Engineer: The target is the CENP-V/GFA domain-containing protein from leotiomyceta, and the binder is a nanobody.

Target sequence: MEGTCLCGAVTVTINDSELFSRPRGHLCHCLNCRKTASSAFGSNLAIESEKVTIKGAENMNVYADYDTTSGKCVRRHFCKTCGNPIQSIAEAYPGKTILKMGIFEKVMTPEWESFVKDRHPWISGLEGAVQFKAESGGEKV

Starting nanobody: QVQLQESGGGLVQAGGSLRLSCAASGSPFSNYFMTWYRQAPGKQREWVATMYPFGSTSYASSVEGRFTLSRDNAKNTVYLQMNSLKPEDTAVYYCNLERRRENYWGQGTQVTVSS

The predicted pose of the binder on its target:
């Protein structure tokens, strides 16, 4: 599956034969994900970095974000020309990348939602998805 | 249909250890959030620990540092290693597998910690 930033300078390819059979896609309602996505929530895919190929990586800038719930750095990558968010790489999740799904034409149905305590009250929970109060894999609601 | 079988519960003295197992059939457990819950008599069910489909783990503050999740993919089994057990850990422990539109529970295994 392939996605491009708004200006086309950065191309992301996901190389995973199990992409749609394993739970990877999720929504995150925390404020930092809202800011990153410039949206009411973030749309994310958690995946092994080795399964992701980026063409035009030299056209990305990185923001080292230390203002995180874990206190650990999250490196937020975005296209330096069009500003499109591409991925986040967190010290808390070595070997993984969090792809920002807005660059893909098709997005699988999200499997879970995180930080639902921060979900805007006018947004209903996605029917059938696993609901985590805060971090993914933590306490469920 | 996914089926879950817990095992490894029993009676142990305070400070002791037990290892609980949750064996899954019908689907790989790695397709699910695997969660241990516990329930003491007269209390609400309490979240204990969760293993993320890709192997990351999280723990309730009451057990962090004492309990450890691990898995054996070949046996389709998740383990909860419980060390430094306290009387307040006494409960029925339940294994849960959940993903979008799927939610499966085991029947539970009793853990009793004597003082």
């Amino acid at each position: 599956m392939e996605g491009t930033c708004l200006c086309g300078a950065v191309t992301v390819t996901i190389n995973d034969s199990e992409l749609f059979s394993r739970p990877r896609g999720h929504l995150c309602h925390c404020l930092n994900c809202r800011k990153t996505a410039s949206s009411a929530f973030g749309s994310n895919l958690a995946i092994e970095s080795e399964k992701v190929t980026i063409k035009g990586a030299e056209n990305m800038n990185v923001y080292a974000d230390y203002d995180t719930t874990s206190g650990k750095c999250v490196r937020r990558h975005f296209c330096k020309t069009c500003g499109n968010p591409i991925q986040s790489i967190a010290e808390a999740y070595p070997g993984k990348t969090i792809l920002k799904m807005g660059i893909f034409e098709k997005v699988m149905t999200p499997e879970w939602e995180s930080f639902v305590k921060d979900r805007h009250p006018w947004i209903s929970g996605l029917e059938g998805a696993v609901q985590f109060k805060a971090e993914s894999g933590g306490e469920k609601v | 249909q996914v089926q879950l079988q817990e095992s490894g519960g029993g009676l142990v003295q305070a400070g002791g250890s037990l290892r609980l197992s949750c064996a899954a059939s019908g689907s790989p457990f790695s397709n699910y959030f695997m969660t241990w819950y516990r329930q003491a008599p007269g209390k609400q069910r309490e979240w204990v620990a969760t293993m993320y489909p890709f192997g990351s783990t999280s723990y309730a503050s009451s057990v962090e540092g004492r309990f450890t999740l691990s898995r054996d993919n070949a046996k389709n089994t998740v383990y909860l290693q419980m060390n430094s057990l306290k009387p307040e850990d006494t409960a029925v422990y339940y294994c849960n597998l959940e993903r979008r539109r799927e939610n499966y529970w085991g029947q539970g295994t009793q853990v009793t910690v004597s003082s």

The complexes and the verdicts on binding alike come from structure prediction; none of them has been measured. Would you expect F54L to help this nanobody engage the target?

Analyst: No, it is predicted to hinder engagement, a plain step down from the start. Counting along the chain, Phe54 sits in the CDR2 loop, where its ring lies against the target's Arg24 and Lys96. The model finds no placement it trusts for Leu54. Leucine is smaller and has no ring, so it probably covers those two long side chains less well. Phe54 stays.

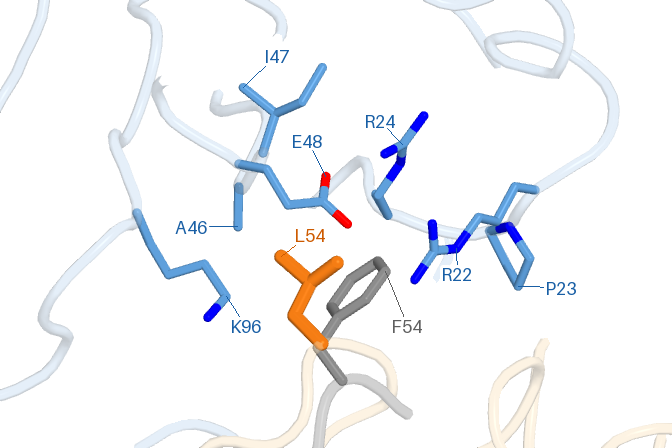
F54L in close-up, with the old side chain in gray, the new one in orange and target residues including Arg24 and Lys96 in blue. These views use one predicted model apiece and draw its polar contacts as dashes; the text goes by what most predictions agree on, which may be fewer bonds.

Engineer: What does S56D, also in CDR2, do to the nanobody's affinity for the target?

Analyst: It lowers it, by prediction, and the drop is plain. Ser56 makes only slight contact with the target's Tyr93, so there is little to lose. Asp56 isn't placed with confidence, and the contacts don't explain the result. Ser56 remains in the best design so far.

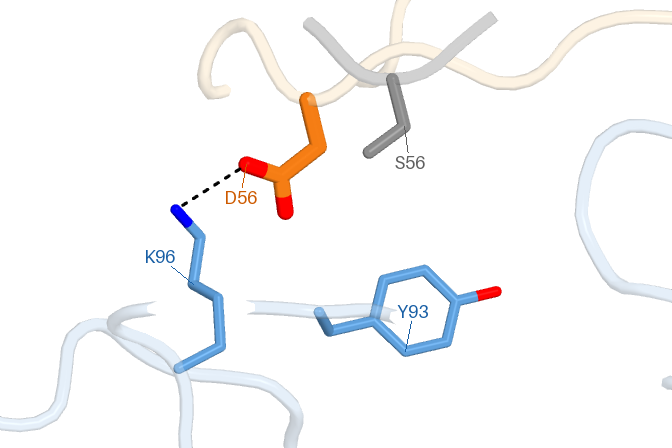
S56D in close-up, with the target's Tyr93 and Lys96.

Engineer: Does predicted binding get worse or better with the N31L variant?

Analyst: Worse, most likely, and plainly so. Asn31 is in CDR1 and just grazes the target's Arg22 and Pro23. Leu31 has no reliable position in the model. The replacement trades a polar side chain for a greasy one beside a charged arginine, which may be a poor match. Asn31 is kept.

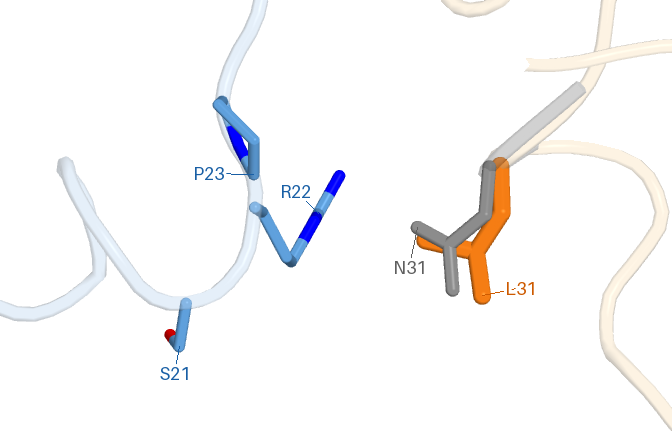
N31L in close-up, with the target's Ser21, Arg22 and Pro23.

Engineer: Real talk, is the double variant F54D plus S58A bad news for binding?

Analyst: Yes, predicted binding suffers badly. Both residues are in CDR2. Phe54 covers the target's Arg24 and Lys96, while the side chain of Ser58 hydrogen-bonds to the backbone of Gly137. Neither new residue is confidently placed. Alanine's side chain cannot form a hydrogen bond, so that link is presumably gone, but the pair can't be split into separate shares of the loss. Neither replacement is carried forward.

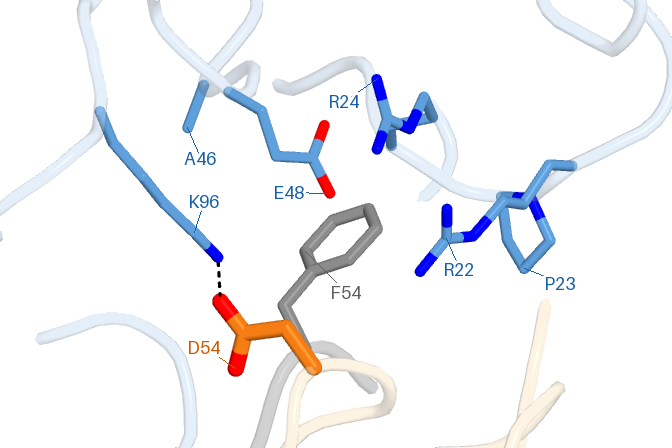
F54D in close-up, with target residues including Arg22, Arg24 and Lys96.

Engineer: Would you expect R99K together with R100I to help engagement?

Analyst: No, the pair is predicted to hinder it severely. These neighbors are in CDR3. Arg99 hydrogen-bonds to the backbone of the target's Ser21 and forms a salt bridge with Glu111. Arg100 rests on Thr109, Glu111 and Gly128 and hydrogen-bonds to the backbone of Glu127. The model is unsure of both new side chains. Isoleucine has no charge and can't hydrogen-bond through its side chain, a likely handicap here, though R99K may contribute too. Both arginines stay.

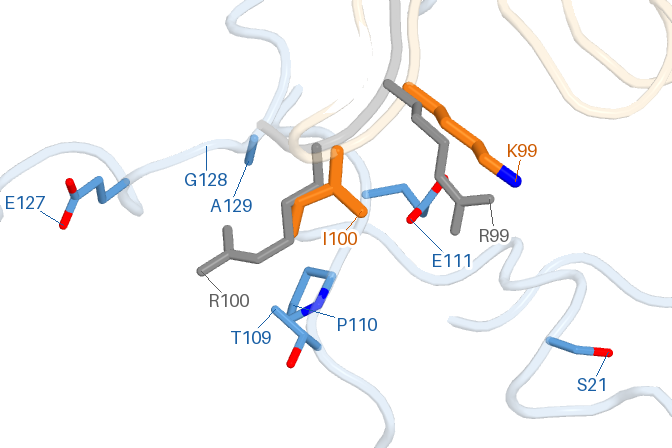
R99K and R100I in close-up, with target residues including Ser21, Glu111 and Glu127.

Engineer: What does R99W on its own do to affinity?

Analyst: It is predicted to lower it, plainly. Arg99 gives up its salt bridge with the target's Glu111 and its hydrogen bond to the backbone of Ser21 for a side chain the model can't settle. Tryptophan is large but uncharged, so it can't answer Glu111 as arginine does, and that is the probable cost. The best design so far keeps Arg99.

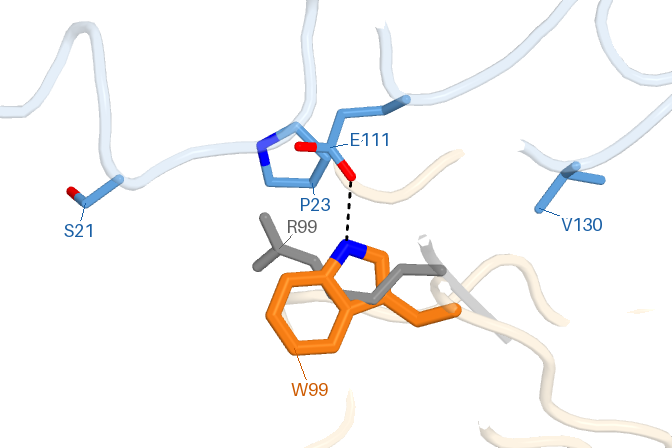
R99W in close-up, with the target's Ser21, Pro23, Glu111 and Val130.

Engineer: Does binding get worse or better when T50I and R100Y are made together?

Analyst: Much worse, most likely. Thr50, in CDR2, packs against the target's Gly137 and hydrogen-bonds to its backbone. Arg100 reaches Thr109, Glu111, Gly128 and the backbone of Glu127. Neither Ile50 nor Tyr100 gets a dependable placement. Isoleucine can't replace threonine's hydrogen bond and tyrosine lacks arginine's charge, so either could be at fault. Both originals remain.

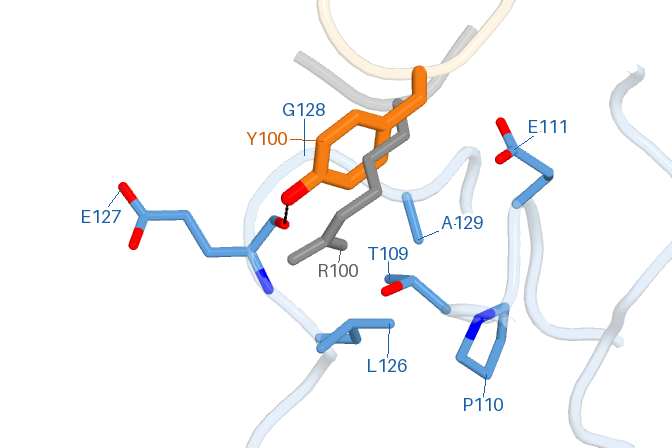
R100Y in close-up, with target residues including Thr109, Glu111 and Glu127.

Engineer: Is N31L combined with R100T bad news?

Analyst: Yes, the prediction is plainly worse binding. Asn31 only brushes the target's Arg22 and Pro23, whereas Arg100 holds several contacts around Glu111 and Glu127. The poses of Leu31 and Thr100 are both uncertain. N31L is already predicted to hurt by itself, so how much R100T adds is unclear. Threonine is shorter than arginine and uncharged, which probably doesn't help. Neither is adopted.

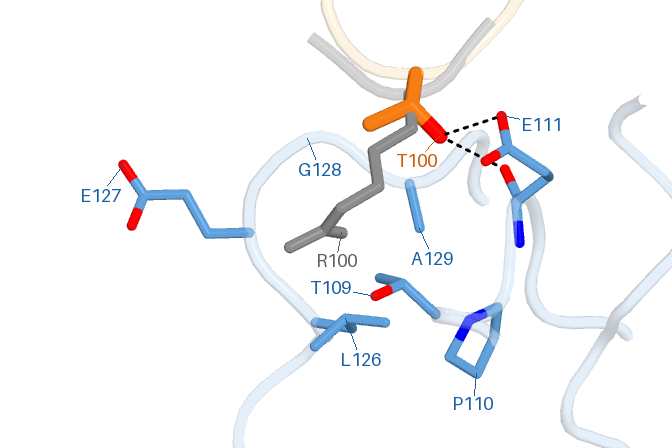
R100T in close-up, with target residues including Thr109, Glu111 and Glu127.

Engineer: Would F54Y plus R99K help the nanobody engage the target?

Analyst: No, a large loss is predicted. Tyr54 keeps an aromatic ring near the target's Arg24 and Lys96, and Lys99 keeps a positive charge near Glu111, so both replacements look mild on paper. Yet neither has a trustworthy pose, and the contacts don't show which one does the harm. Phe54 and Arg99 stay.

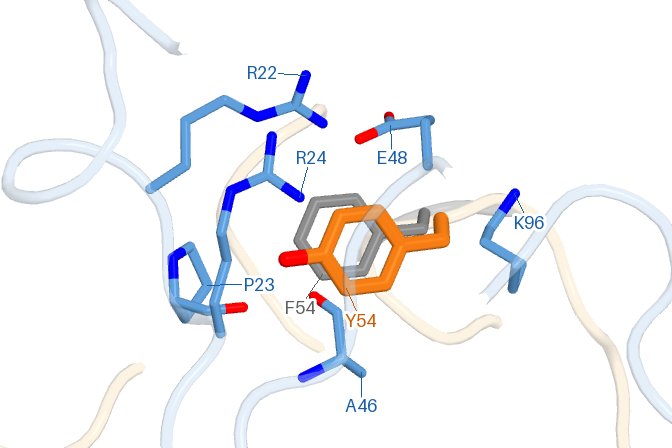
F54Y laid onto the earlier design's pose, with target residues including Arg24 and Lys96.

Engineer: And F33Y, in CDR1: what does it do to affinity?

Analyst: It lowers it sharply, according to the prediction. Phe33 packs against the target's Trp112, Phe132 and Gly137. Tyr33 isn't placed with confidence. The only chemical difference is an added hydroxyl, so a polar group is probably unwelcome in these mostly greasy surroundings. Phe33 is retained.

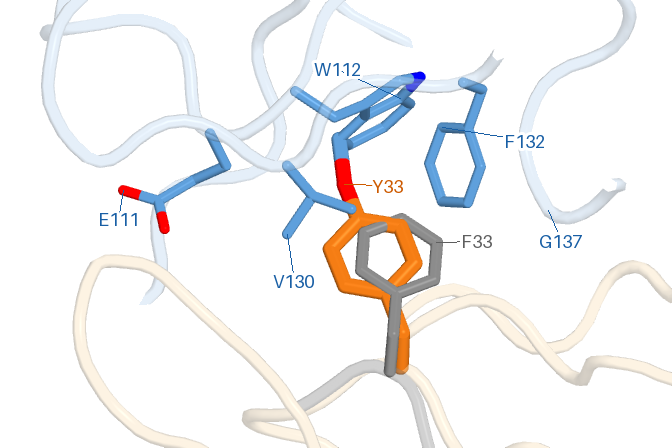
F33Y in close-up, with the target's Glu111, Trp112, Val130, Phe132 and Gly137.

Engineer: Does Y52F, in CDR2, make predicted binding worse or better?

Analyst: Most likely neither; it comes out about level with the best design so far. Tyr52 packs on the target's Ser136 and Gly137. Phe52 keeps both contacts and adds Tyr93, which suggests the hydroxyl isn't essential. Elsewhere, Phe33 loses Gly137, Arg100 loses Thr109, and Arg101 loses a backbone hydrogen bond with Gly128. Tyr52 stays for now.

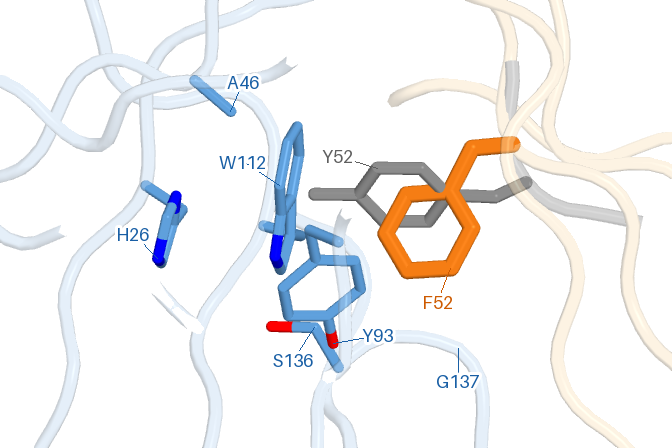
Y52F in close-up, with target residues including Tyr93, Ser136 and Gly137.

Engineer: Is Y52L made together with S56D bad news for binding?

Analyst: No, good news: predicted binding rises, and this variant becomes the best design so far. Leu52 still packs on the target's Ser136 and Gly137, and Asp56 now rests firmly against Tyr93. In exchange, Pro53 loses Pro23, and Ser58 loses its hydrogen bond to the backbone of Gly137. S56D alone was predicted to hurt, so its effect seems to depend on its setting; Y52L has no solo variant, so the credit is shared. Leu52 and Asp56 are both carried forward.

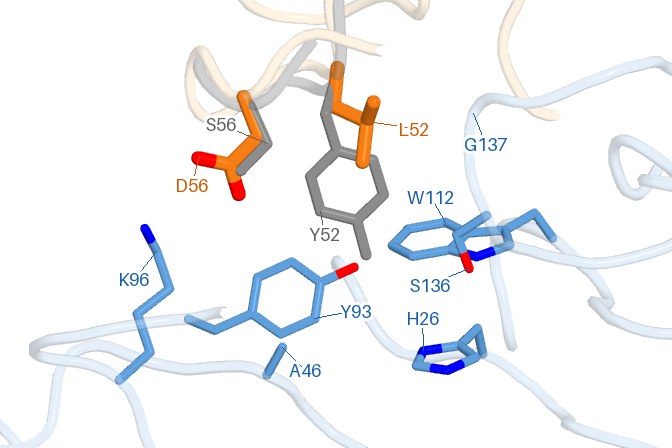
Y52L and S56D in close-up, with target residues including Tyr93, Lys96, Ser136 and Gly137.

Engineer: Starting from that design, would F54V with R100V help engagement?

Analyst: No, it is predicted to hinder it strongly. In this design Phe54 lies against the target's Lys96, and Arg100 contacts Thr109, Glu111 and the backbone of Glu127. The model commits to no pose for either valine. Valine is small and uncharged, so it likely falls short in both places, though the two losses can't be separated. Phe54 and Arg100 remain.

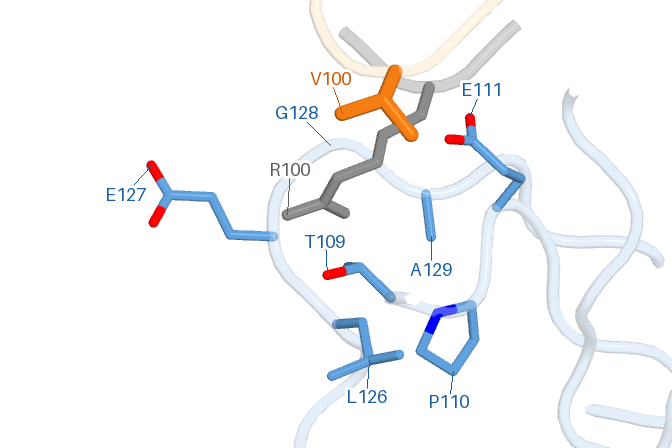
R100V in close-up, with target residues including Thr109, Glu111 and Glu127.

Engineer: What does S58K do to affinity?

Analyst: It raises it by a large margin, on prediction, and becomes the new best. Ser58 by now makes only faint contact with the target's Gly137 and Gly138. Lys58 packs on Tyr93 and Gly137 and hydrogen-bonds to Tyr93, probably because its side chain is much longer. Pro53 also regains Pro23 and gains a backbone hydrogen bond to Arg22, while Arg99 gains one to the backbone of Ser21. Lys58 joins Leu52 and Asp56.

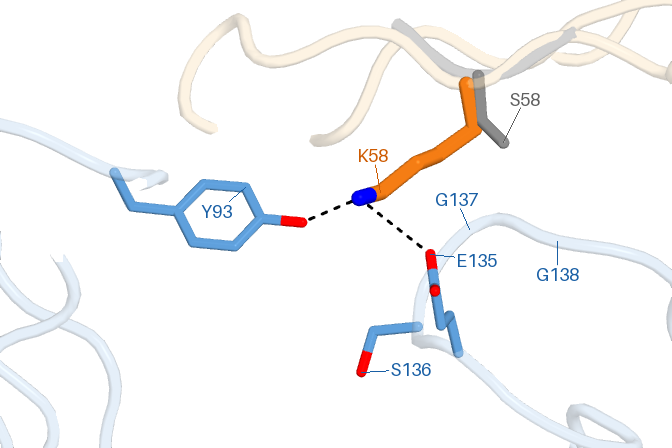
S58K in close-up, with the target's Tyr93, Glu135, Ser136, Gly137 and Gly138.

Engineer: Does binding get worse or better if D56S returns that position to serine?

Analyst: Worse, most likely, by a plain amount. Asp56 packs on the target's Tyr93 and forms a salt bridge with Lys96. Ser56 still touches Tyr93 but has no charge to offer Lys96, the likeliest reason for the loss. Lys58 also lets go of Tyr93, and Pro53 loses its backbone hydrogen bond to Arg22. Asp56 stays.

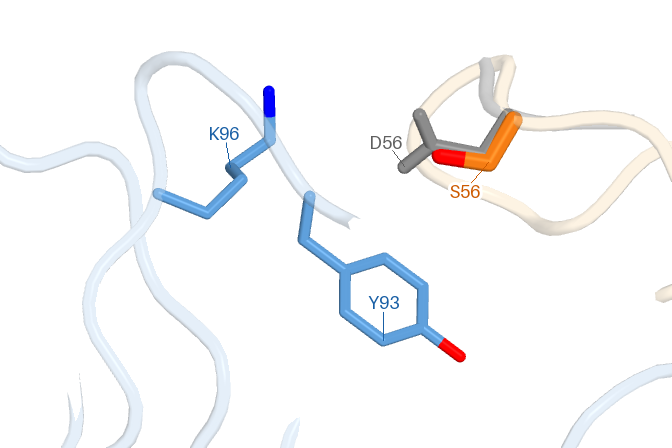
D56S in close-up, with the target's Tyr93 and Lys96.

Engineer: Is R99Y plus R101H bad news?

Analyst: Yes, predicted binding falls steeply. Arg99 bridges to the target's Glu111, packs on Pro23 and hydrogen-bonds to the backbone of Ser21; Tyr99 only skims Glu111. His101 keeps Arg101's contact with Glu127 but loses Gly128. Phe33 picks up Glu111 and Val130, and Thr35 a hydrogen bond to Lys140, evidently too little to compensate. Losing arginine's charge beside Glu111 probably matters, but the two replacements aren't separated. Both arginines stay.

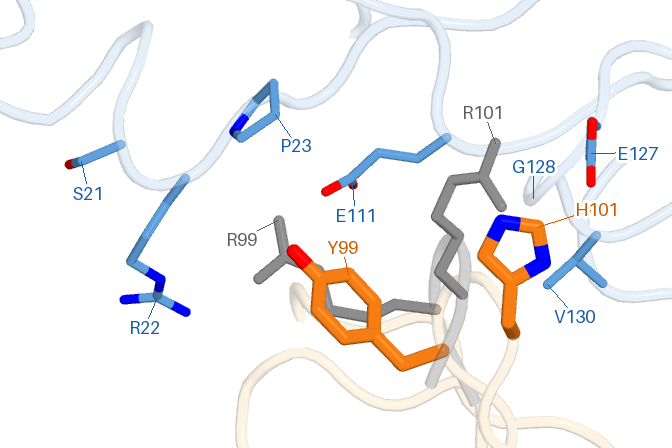
R99Y and R101H in close-up, with target residues including Ser21, Pro23, Glu111 and Glu127.

Engineer: Which design is the overall best?

Analyst: The one carrying Y52L, S56D and S58K, predicted to bind far better than the start.

Final nanobody: QVQLQESGGGLVQAGGSLRLSCAASGSPFSNYFMTWYRQAPGKQREWVATMLPFGDTKYASSVEGRFTLSRDNAKNTVYLQMNSLKPEDTAVYYCNLERRRENYWGQGTQVTVSS

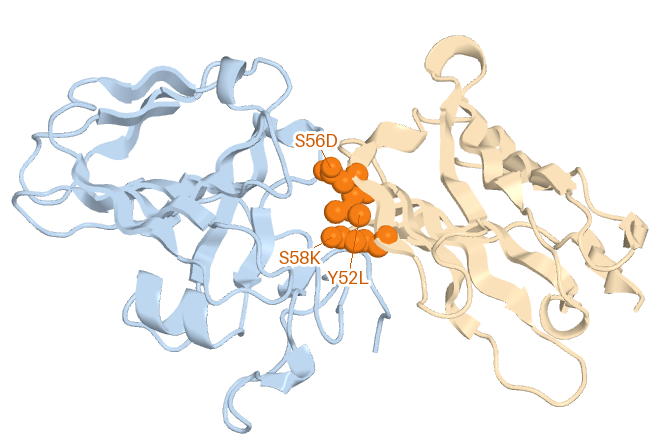
The whole final complex, with the target in pale blue, the nanobody in pale orange and the side chains that differ from the start as orange spheres.

Engineer: So what does this target want from a binder?

Analyst: In CDR1, the predictions favor a purely greasy ring at position 33, against the target's Trp112 and Phe132; even tyrosine costs a lot. Asn31 is better left alone than made leucine.

In CDR2, they favor phenylalanine at 54, over Lys96. Leucine loses there by itself; aspartate, tyrosine and valine lose too, but only in company. Position 52 is more forgiving: phenylalanine is neutral, and leucine belongs to a winning pair. Position 58 rewards a long lysine that reaches Tyr93, the clearest single gain. An acid at 56 can pair with Lys96, but it helps only in the right setting: it hurts in the starting design, yet removing it from the improved one hurts as well. Thr50 looks worth keeping for its hydrogen bond to Gly137, though isoleucine was tried only alongside R100Y.

In CDR3, they favor arginines facing Glu111 and Glu127. Tryptophan at 99 loses on its own. Every replacement at 100 sits in a losing variant, but never alone, and the same goes for histidine at 101, so those lessons are less certain. What to avoid, then, is giving up positive charge in CDR3, adding polarity at 33, or shrinking the ring at 54.